User: The target is the bacterial ribonuclease VapC: MADRIVVDASVALKWQFKDELEAEQAIQMLIDFINGKIELISPNLFAYEVVNAVNIAVIKKRISEKEGLDAINDILAIGVSLFDFAGLVERTFRLARIYSRSVYDCAYLALAEKEGCMIYTADKRLFNALKDRIKFIRWVGDYGKLM

The starting design is a 91-residue minibinder: VSRSIIRQVKELLEDFQDKLKEAIRSSSSDSEKKERLKELLDEIDEALKIADKAIDDDDDDDGDSGDDDDDDVIYLVFKALVPMRRAQREV

Modelled complex:
Amino acid sequence: MADRIVVDASVALKWQFKDELEAEQAIQMLIDFINGKIELISPNLFAYEVVNAVNIAVIKKRISEKEGLDAINDILAIGVSLFDFAGLVERTFRLARIYSRSVYDCAYLALAEKEGCMIYTADKRLFNALKDRIKFIRWVGDYGKLM
Amino acid sequence: VSRSIIRQVKELLEDFQDKLKEAIRSSSSDSEKKERLKELLDEIDEALKIADKAIDDDDDDDGDSGDDDDDDVIYLVFKALVPMRRAQREV
């Protein structure tokens, strides 16, 4: 069975938007997923966060509305497996209380914990806040170092 | 490392190009599926042209100030991987 990895919206946005940092590692993760070496999973909140991030980029006129819709459709077509929040409710809340983080961040952590797998993020503030307290959070820039 | 990624993507696209050609041949009785697969094949052909160009440009190694060429190729490669993912559902 292929290893599972939780990704957040910040990783998926690296696939679409040009960012000189860590884009290569995010693409390698996608290649490994397409080759069946890993599975990519997220809570269903992932889709909302992708749509919201694209909407903000349109509001800031970084891309057109049409480019935004295309980006959303492209990212979601990759096929990250989305998990229902109903199975994550209690643990998400408790993690938010333990780590003083939003329930939106903690939904991803709860999924990674439940599935016994790593979470990768490209959100540096989230990573730096938790890297010394949670052993299963990884920085997207570290993807591929063990491979 | 970036050249390694481009070559990996090219291999994936070439493998899937072959799978799409076979799927098109075997779907002769479903004209809507056949047309969707042909559109996906066209997108993969374009992606392969981009990947080939990126590999040729990297072999120049002339040391100019185009140090972000890999990021442009990686973005364009992502745009090619989307139709490949869509085609995997059809095959």
């Amino acid at each position: 069975m292929a290893d599972r990895i939780v990704v957040d919206a910040s990783v998926a946005l690296k696939w679409q938007f040009k960012d000189e940092l860590e884009a290569e590692q995010a693409i390698q993760m996608l290649i490994d997923f397409i080759n069946g070496k890993i599975e990519l999973i997220s809570p269903n909140l992932f889709a909302y966060e992708v749509v919201n991030a694209v909407n903000i980029a349109v509001i800031k006129k970084r891309i057109s509305e049409k480019e935004g819709l295309d980006a959303i459709n492209d990212i979601l077509a990759i096929g990250v497996s989305l998990f229902d929040f109903a199975g994550l409710v209690e643990r998400t809340f408790r993690l938010a209380r333990i780590y003083s983080r939003s329930v939106y961040d903690c939904a991803y952590l709860a999924l990674a914990e439940k599935e016994g797998c790593m979470i990768y993020t490209a959100d540096k503030r989230l990573f730096n806040a938790l890297k010394d307290r949670i052993k299963f959070i990884r920085w997207v820039g570290d993807y591929g170092k063990l491979m | 490392v970036s050249r390694s990624i481009i070559r990996q993507v090219k291999e994936l696209l070439e493998d899937f190009q072959d799978k799409l050609k076979e799927a098109i041949r075997s779907s002769s009785s479903d004209s809507e599926k056949k047309e969707r697969l042909k559109e996906l094949l066209d997108e993969i052909d374009e992606a392969l042209k981009i990947a080939d160009k990126a590999i040729d440009d990297d072999d120049d190694d002339d040391g100019d100030s185009g140090d972000d060429d890999d990021d442009d190729v990686i973005y364009l490669v992502f745009k090619a991987l989307v139709p490949m993912r869509r085609a995997q559902r059809e095959v």

How does it sit on the target?

Expert: All structures and outcomes here are computed predictions, not measurements, and real binding may differ. The binder uses its first and third helices. On the first, Q8, V9 and L12 cover the target's I31 and I34. On the third, F78, L81 and R85 meet a hydrophobic patch including target W15, L30, I34 and I78, while K79 and R86 form salt bridges with target D74. This design is our first reference, and any variant that improves on the reference replaces it.

User: Is it true that Y75D in the binder would leave binding unaffected?

Expert: Yes, predicted binding is essentially unaffected. Y75 rests on target Q16, whereas aspartate only grazes target K18, and binder D72 loses its salt bridge to that lysine. Binder I5 gains contact with target Q28. The lost contacts seem dispensable, and the reference stays.

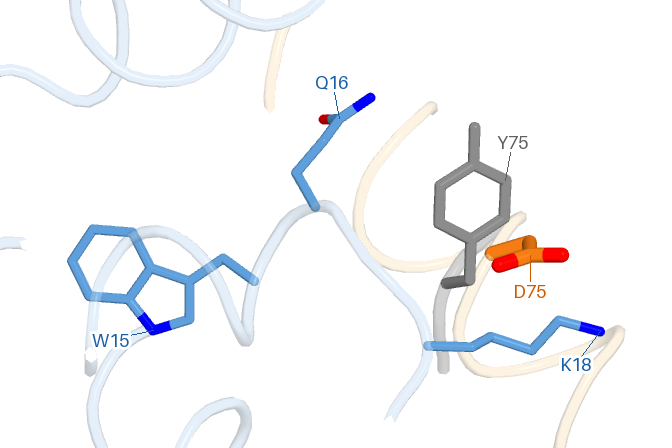
Y75D near target W15, Q16 and K18, with the old side chain gray, the new one orange and target residues blue. Each close-up shows one of several predicted models, with close polar atoms joined by dashes; some don't hold up in repeat predictions, and the text doesn't count them.

User: How would I74L change the interaction?

Expert: It is predicted to strengthen it. On the third helix, I74 hardly reaches target A23, E24 and I27, while leucine settles against A23 and E24. Branching farther from the backbone probably fits this surface better. I74L joins the reference.

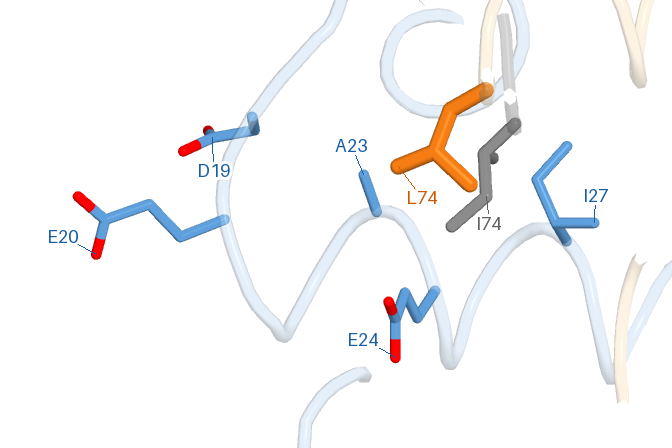
I74L near target A23, E24 and I27.

User: Suppose someone swapped in I5V, L81F and R85M. Would that be an upgrade?

Expert: No, a large predicted downgrade. In the reference, I5 touches target I31, L81 lies against target L30 and I34, and R85 hydrogen-bonds to the backbone of target I78. The variant has no reliable placement, so its contacts cannot tell us which mutation is responsible.

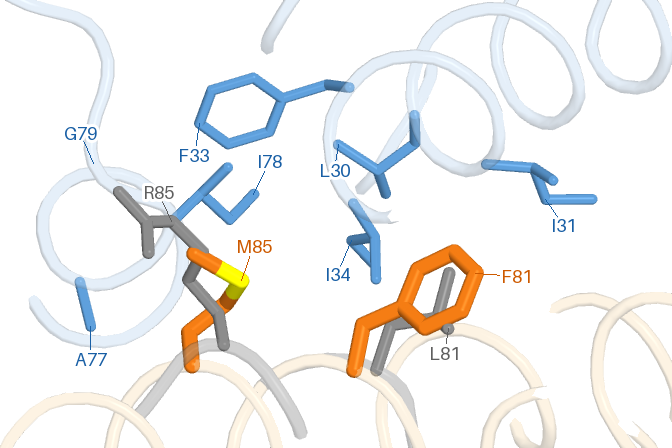
L81F and R85M near target L30, F33, I34 and I78.

User: Would Q88V leave binding unaffected?

Expert: No, binding is expected to drop. Near the end of the third helix, Q88 hydrogen-bonds to the backbone of target I34. Valine's side chain cannot do this and finds no lasting contact. Binder R89 also loses its bond to the backbone of target A77, suggesting that this end loosens.

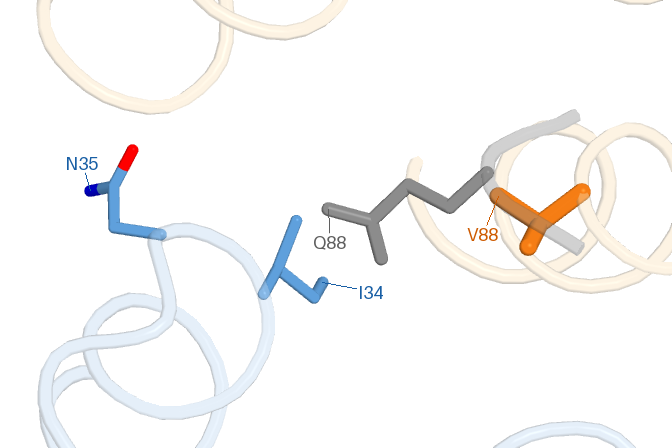
Q88V near target I34 and N35.

User: What would L12V do to the interaction?

Expert: It would weaken it, by prediction. From the first helix, L12 reaches target I34 and N35, but the shorter valine touches only I34. Being hydrophobic is apparently not enough without the reach.

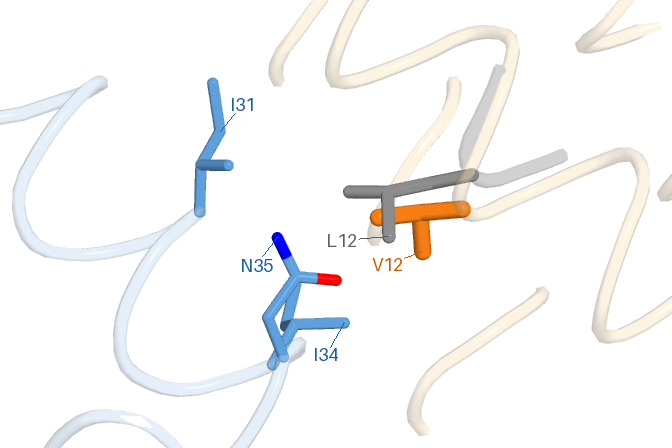
L12V near target I31, I34 and N35.

User: Would swapping in Q8S be an upgrade?

Expert: No, a computed downgrade. On the first helix, Q8 hydrogen-bonds to target Q28 and leans on target I31. Serine loses the bond and only brushes I31. Though still polar, it is probably too short for either job.

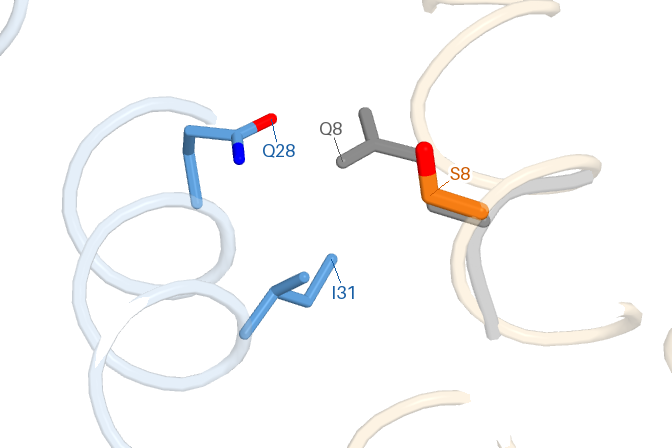
Q8S near target Q28 and I31.

User: Is it true that Q88R would make no difference?

Expert: No, predicted binding falls sharply. The glutamine that bonds to the backbone of target I34 becomes longer and positively charged. That may suit the site poorly, but the variant's position is too uncertain to show why.

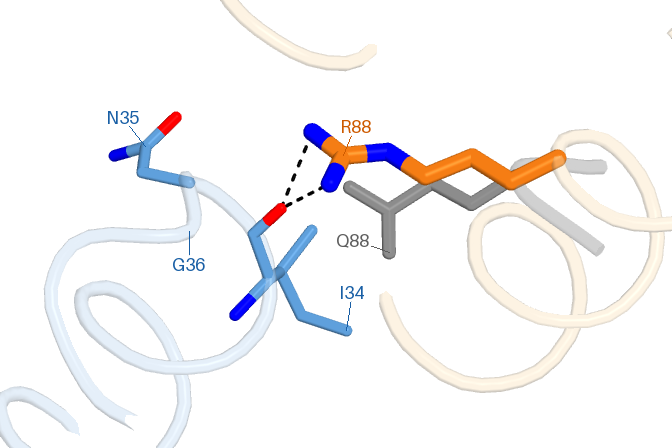
Q88R near target I34, N35 and G36.

User: How would I5V alone change the interaction?

Expert: It is expected to weaken it. Early in the first helix, I5 lies against target I31, while valine meets target E24 instead. Trading a hydrophobic partner for a charged one plausibly gives this nonpolar side chain a poorer fit.

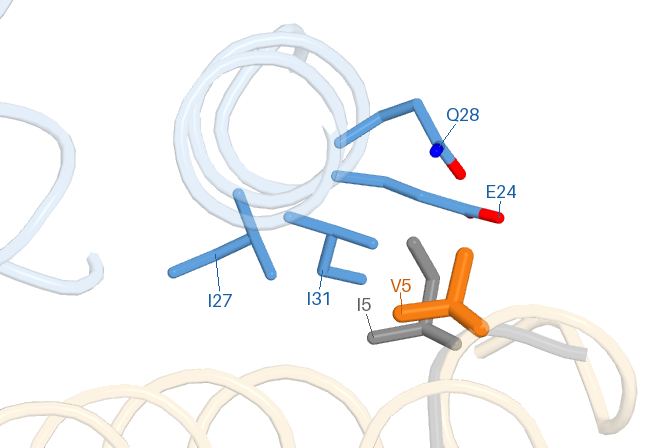
I5V near target E24, I27, Q28 and I31.

User: Suppose R85N went in. Is that an upgrade?

Expert: No, a modelled downgrade. R85 stretches across target F33, I34 and I78 and bonds to the backbone of I78. The much shorter asparagine keeps none of this. Binder F78 and L81 also lose touch with target L30, and gains such as a salt bridge from binder D71 to target K18 apparently cannot compensate.

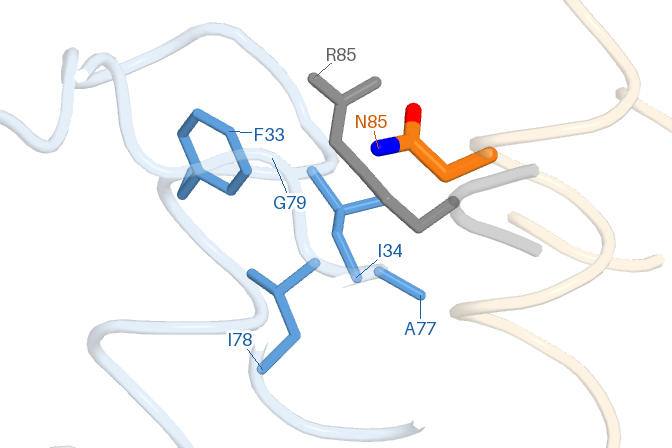
R85N near target F33, I34 and I78.

User: Would binding be unaffected by L81M?

Expert: No, it is predicted to rise. Methionine keeps leucine's contacts with target L30 and I34 and adds target I31, while binder F16 now meets I34 too. A longer, flexible side chain probably fills this hydrophobic patch better. The reference now carries I74L and L81M.

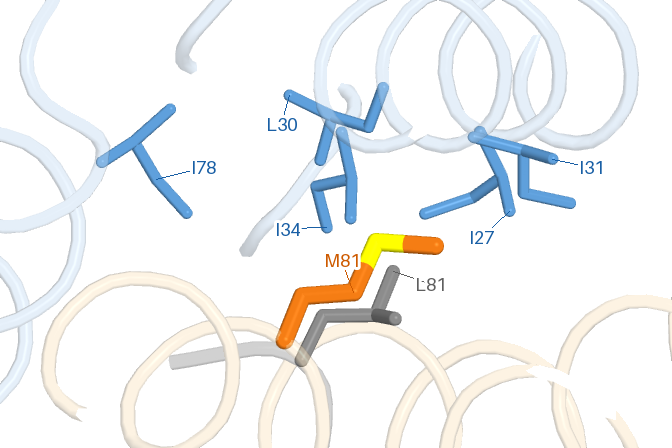
L81M near target L30, I31 and I34.

User: How would D68F change the interaction?

Expert: It likely wouldn't, according to the prediction. Neither aspartate nor phenylalanine makes lasting target contact from this early part of the third helix, so the ring seems to have nothing to rest on. Binder K79 loses a hydrogen bond to target Q16 at no evident cost. The reference stays.

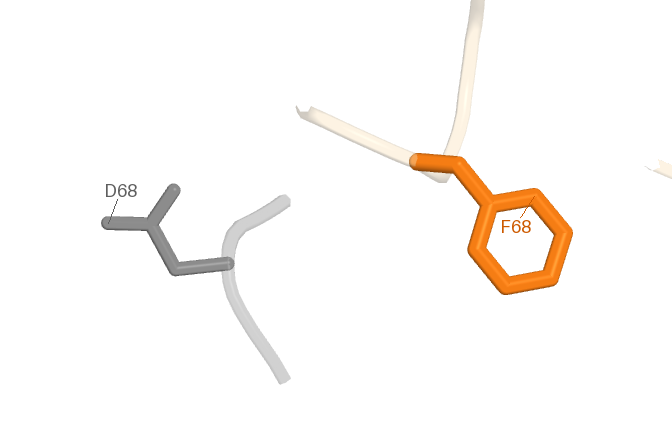
D68F with the old binder laid onto the new pose and no target residue near enough to draw.

User: Suppose someone combined I5R, F16Y and M84F. An upgrade?

Expert: No, a severe downgrade in predicted binding. In the reference, I5 touches target E24, I27 and I31, and F16 and M84 both touch target I34. Added charge and bulk might disrupt this largely hydrophobic area, but the variant cannot be placed with confidence, and no single mutation can be blamed.

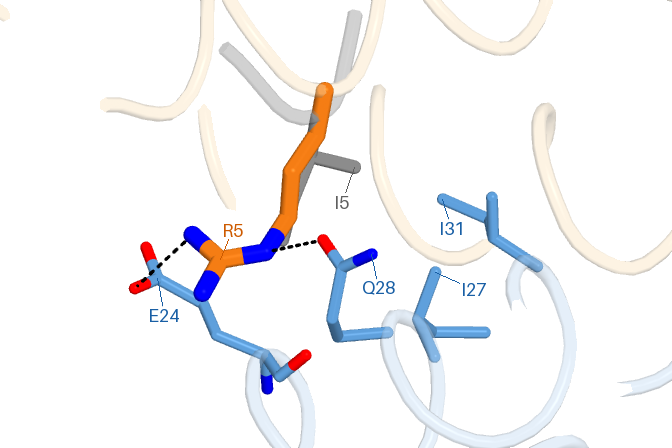
I5R near target E24, I27, Q28 and I31.

User: Is it true that I5M would leave binding as it is?

Expert: No, modelled binding drops. Methionine keeps isoleucine's partners and adds target Q28, but hydrogen bonds disappear between binder Q8 and target Q28, and between binder K79 and target Q16. The extra packing may come at the price of displacing a useful bond at Q28.

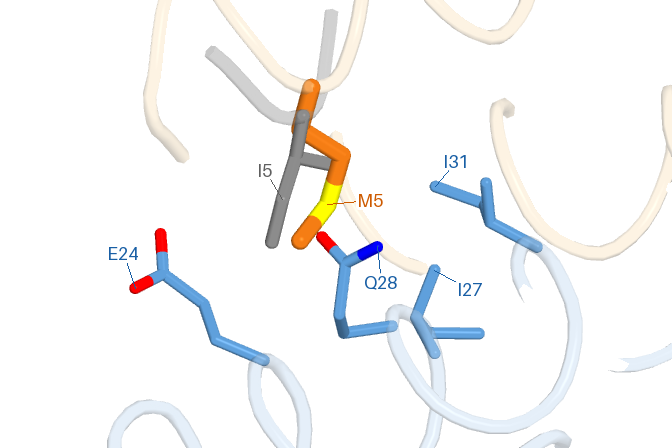
I5M near target E24, I27, Q28 and I31.

User: How would I5N, D15N and P83K together change the interaction?

Expert: They are predicted to strengthen it. N5 still touches target E24, I27 and I31, and its amide adds a hydrogen bond to target Q28. N15 and K83, like their predecessors, make no stable target contact, though removing proline may steady the third helix. Binder L12 gains target I31, while binder F16 and L74 lose some packing. The credit cannot be divided, and all three mutations enter the reference.

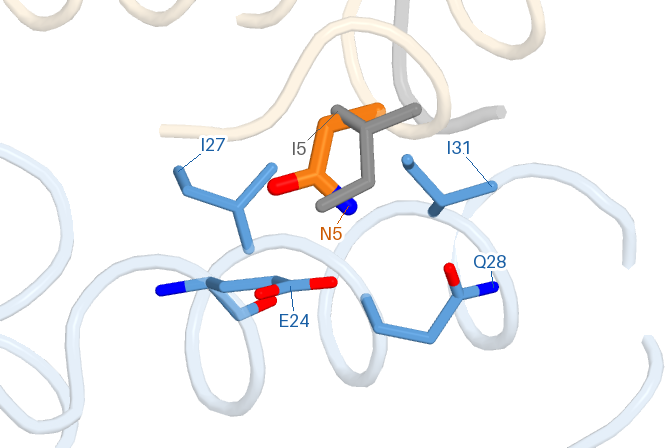
I5N near target E24, I27, Q28 and I31.

User: Would S2P be an upgrade?

Expert: No, an expected downgrade. Both residues touch target E24 from the binder's opening loop, but with proline, binder N5 loses target E24 and binder L12 loses target I31. The rigid ring may shift the first helix.

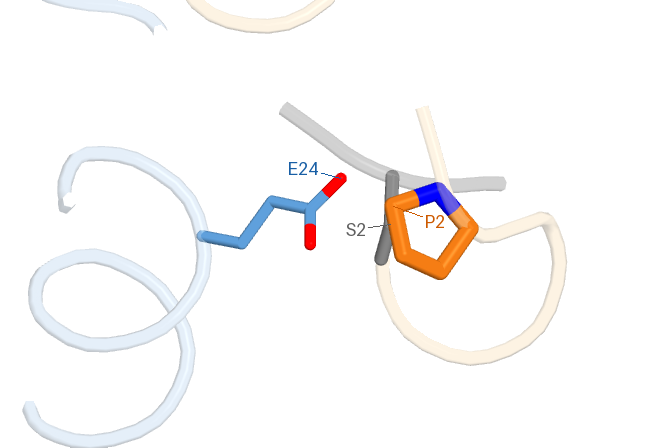
S2P near target E24.

User: Would L12V leave binding unaffected in this reference?

Expert: No, computed binding drops steeply. L12 now spans target I31, I34 and N35, whereas valine only skims the last two. Binder M81 also loses target I31. The penalty is larger than before, perhaps because more packing now depends on leucine's reach.

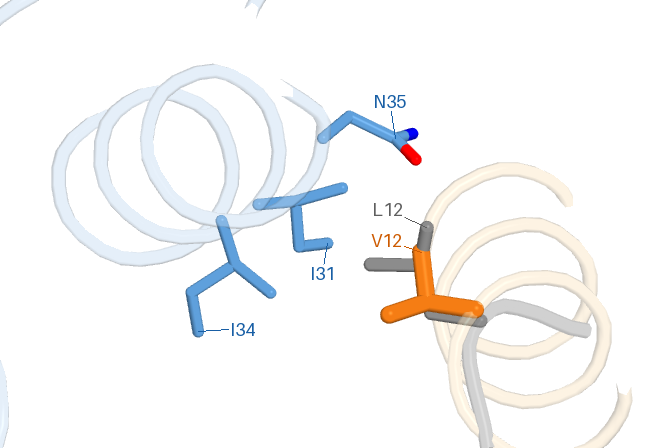
L12V near target I31, I34 and N35.

User: How would R85Q affect the interaction?

Expert: It is modelled to weaken it. Glutamine keeps contact with target I34 and I78, including the backbone bond, but misses target F33. Binder L12 and M81 also lose target I31, despite gains elsewhere. Since asparagine misses F33 too, arginine's length seems to matter.

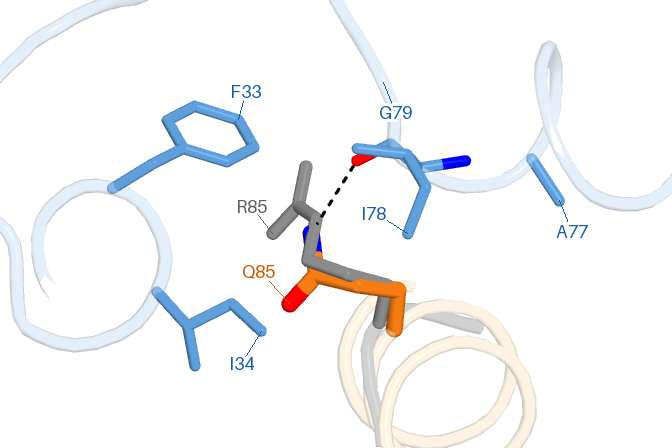
R85Q near target F33, I34 and I78.

User: Suppose Q88R went into this reference. Would that be an upgrade?

Expert: No, again a large predicted downgrade. Arginine retains glutamine's bond to the backbone of target I34, while binder N5 loses target E24 and binder L12 loses target I31. These changes do not readily explain so large a drop.

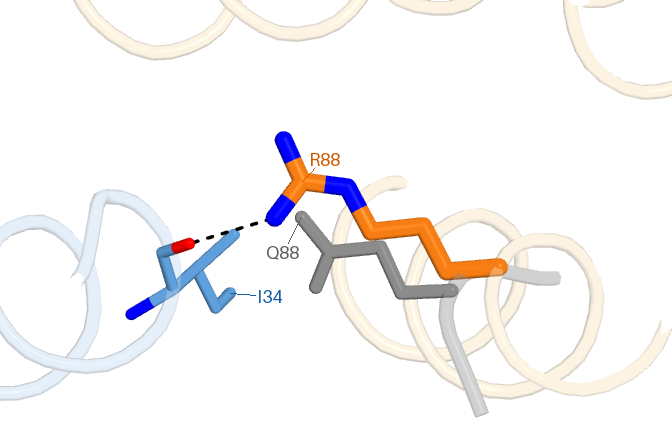
Q88R near target I34.

User: Which design comes out best overall?

Expert: The one carrying I5N, D15N, I74L, L81M and P83K: VSRSNIRQVKELLENFQDKLKEAIRSSSSDSEKKERLKELLDEIDEALKIADKAIDDDDDDDGDSGDDDDDDVLYLVFKAMVKMRRAQREV

Its predicted binding is far better than the starting design's, and its interface is modelled with confidence.

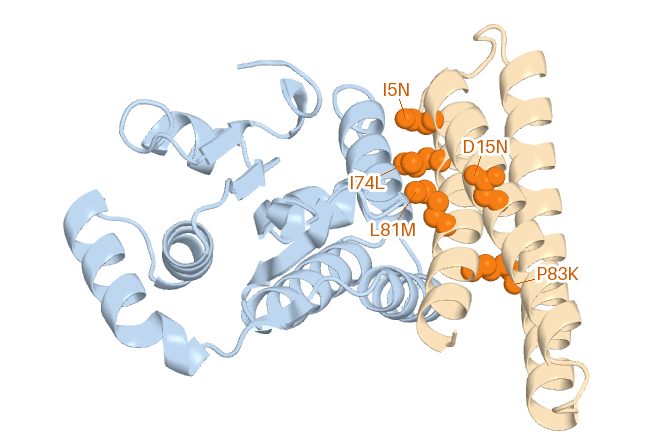
The final complex, with the target pale blue, the binder pale orange and side chains that differ from the start as orange spheres.

User: What does this target want from a binder?

Expert: The predictions favor covering the target's I27, L30, I31 and I34 with hydrophobic side chains of sufficient reach, notably leucine at binder position 12 and methionine at 81. Beside them, binder L74 and the aromatic F78 rest against target W15 and Q16.

Around that core, they favor polar groups that reach their partners: binder N5 and Q8 for target Q28, binder Q88 for the backbone of target I34, and the long binder R85 for target F33 and the backbone of target I78. Support for N5 comes only from a combined variant, and the roles of binder F78 and the salt bridges to target D74 rest on contacts alone.

They disfavor shortening binder positions 8, 12 or 85, proline at 2, valine or methionine at 5, and valine or arginine at 88.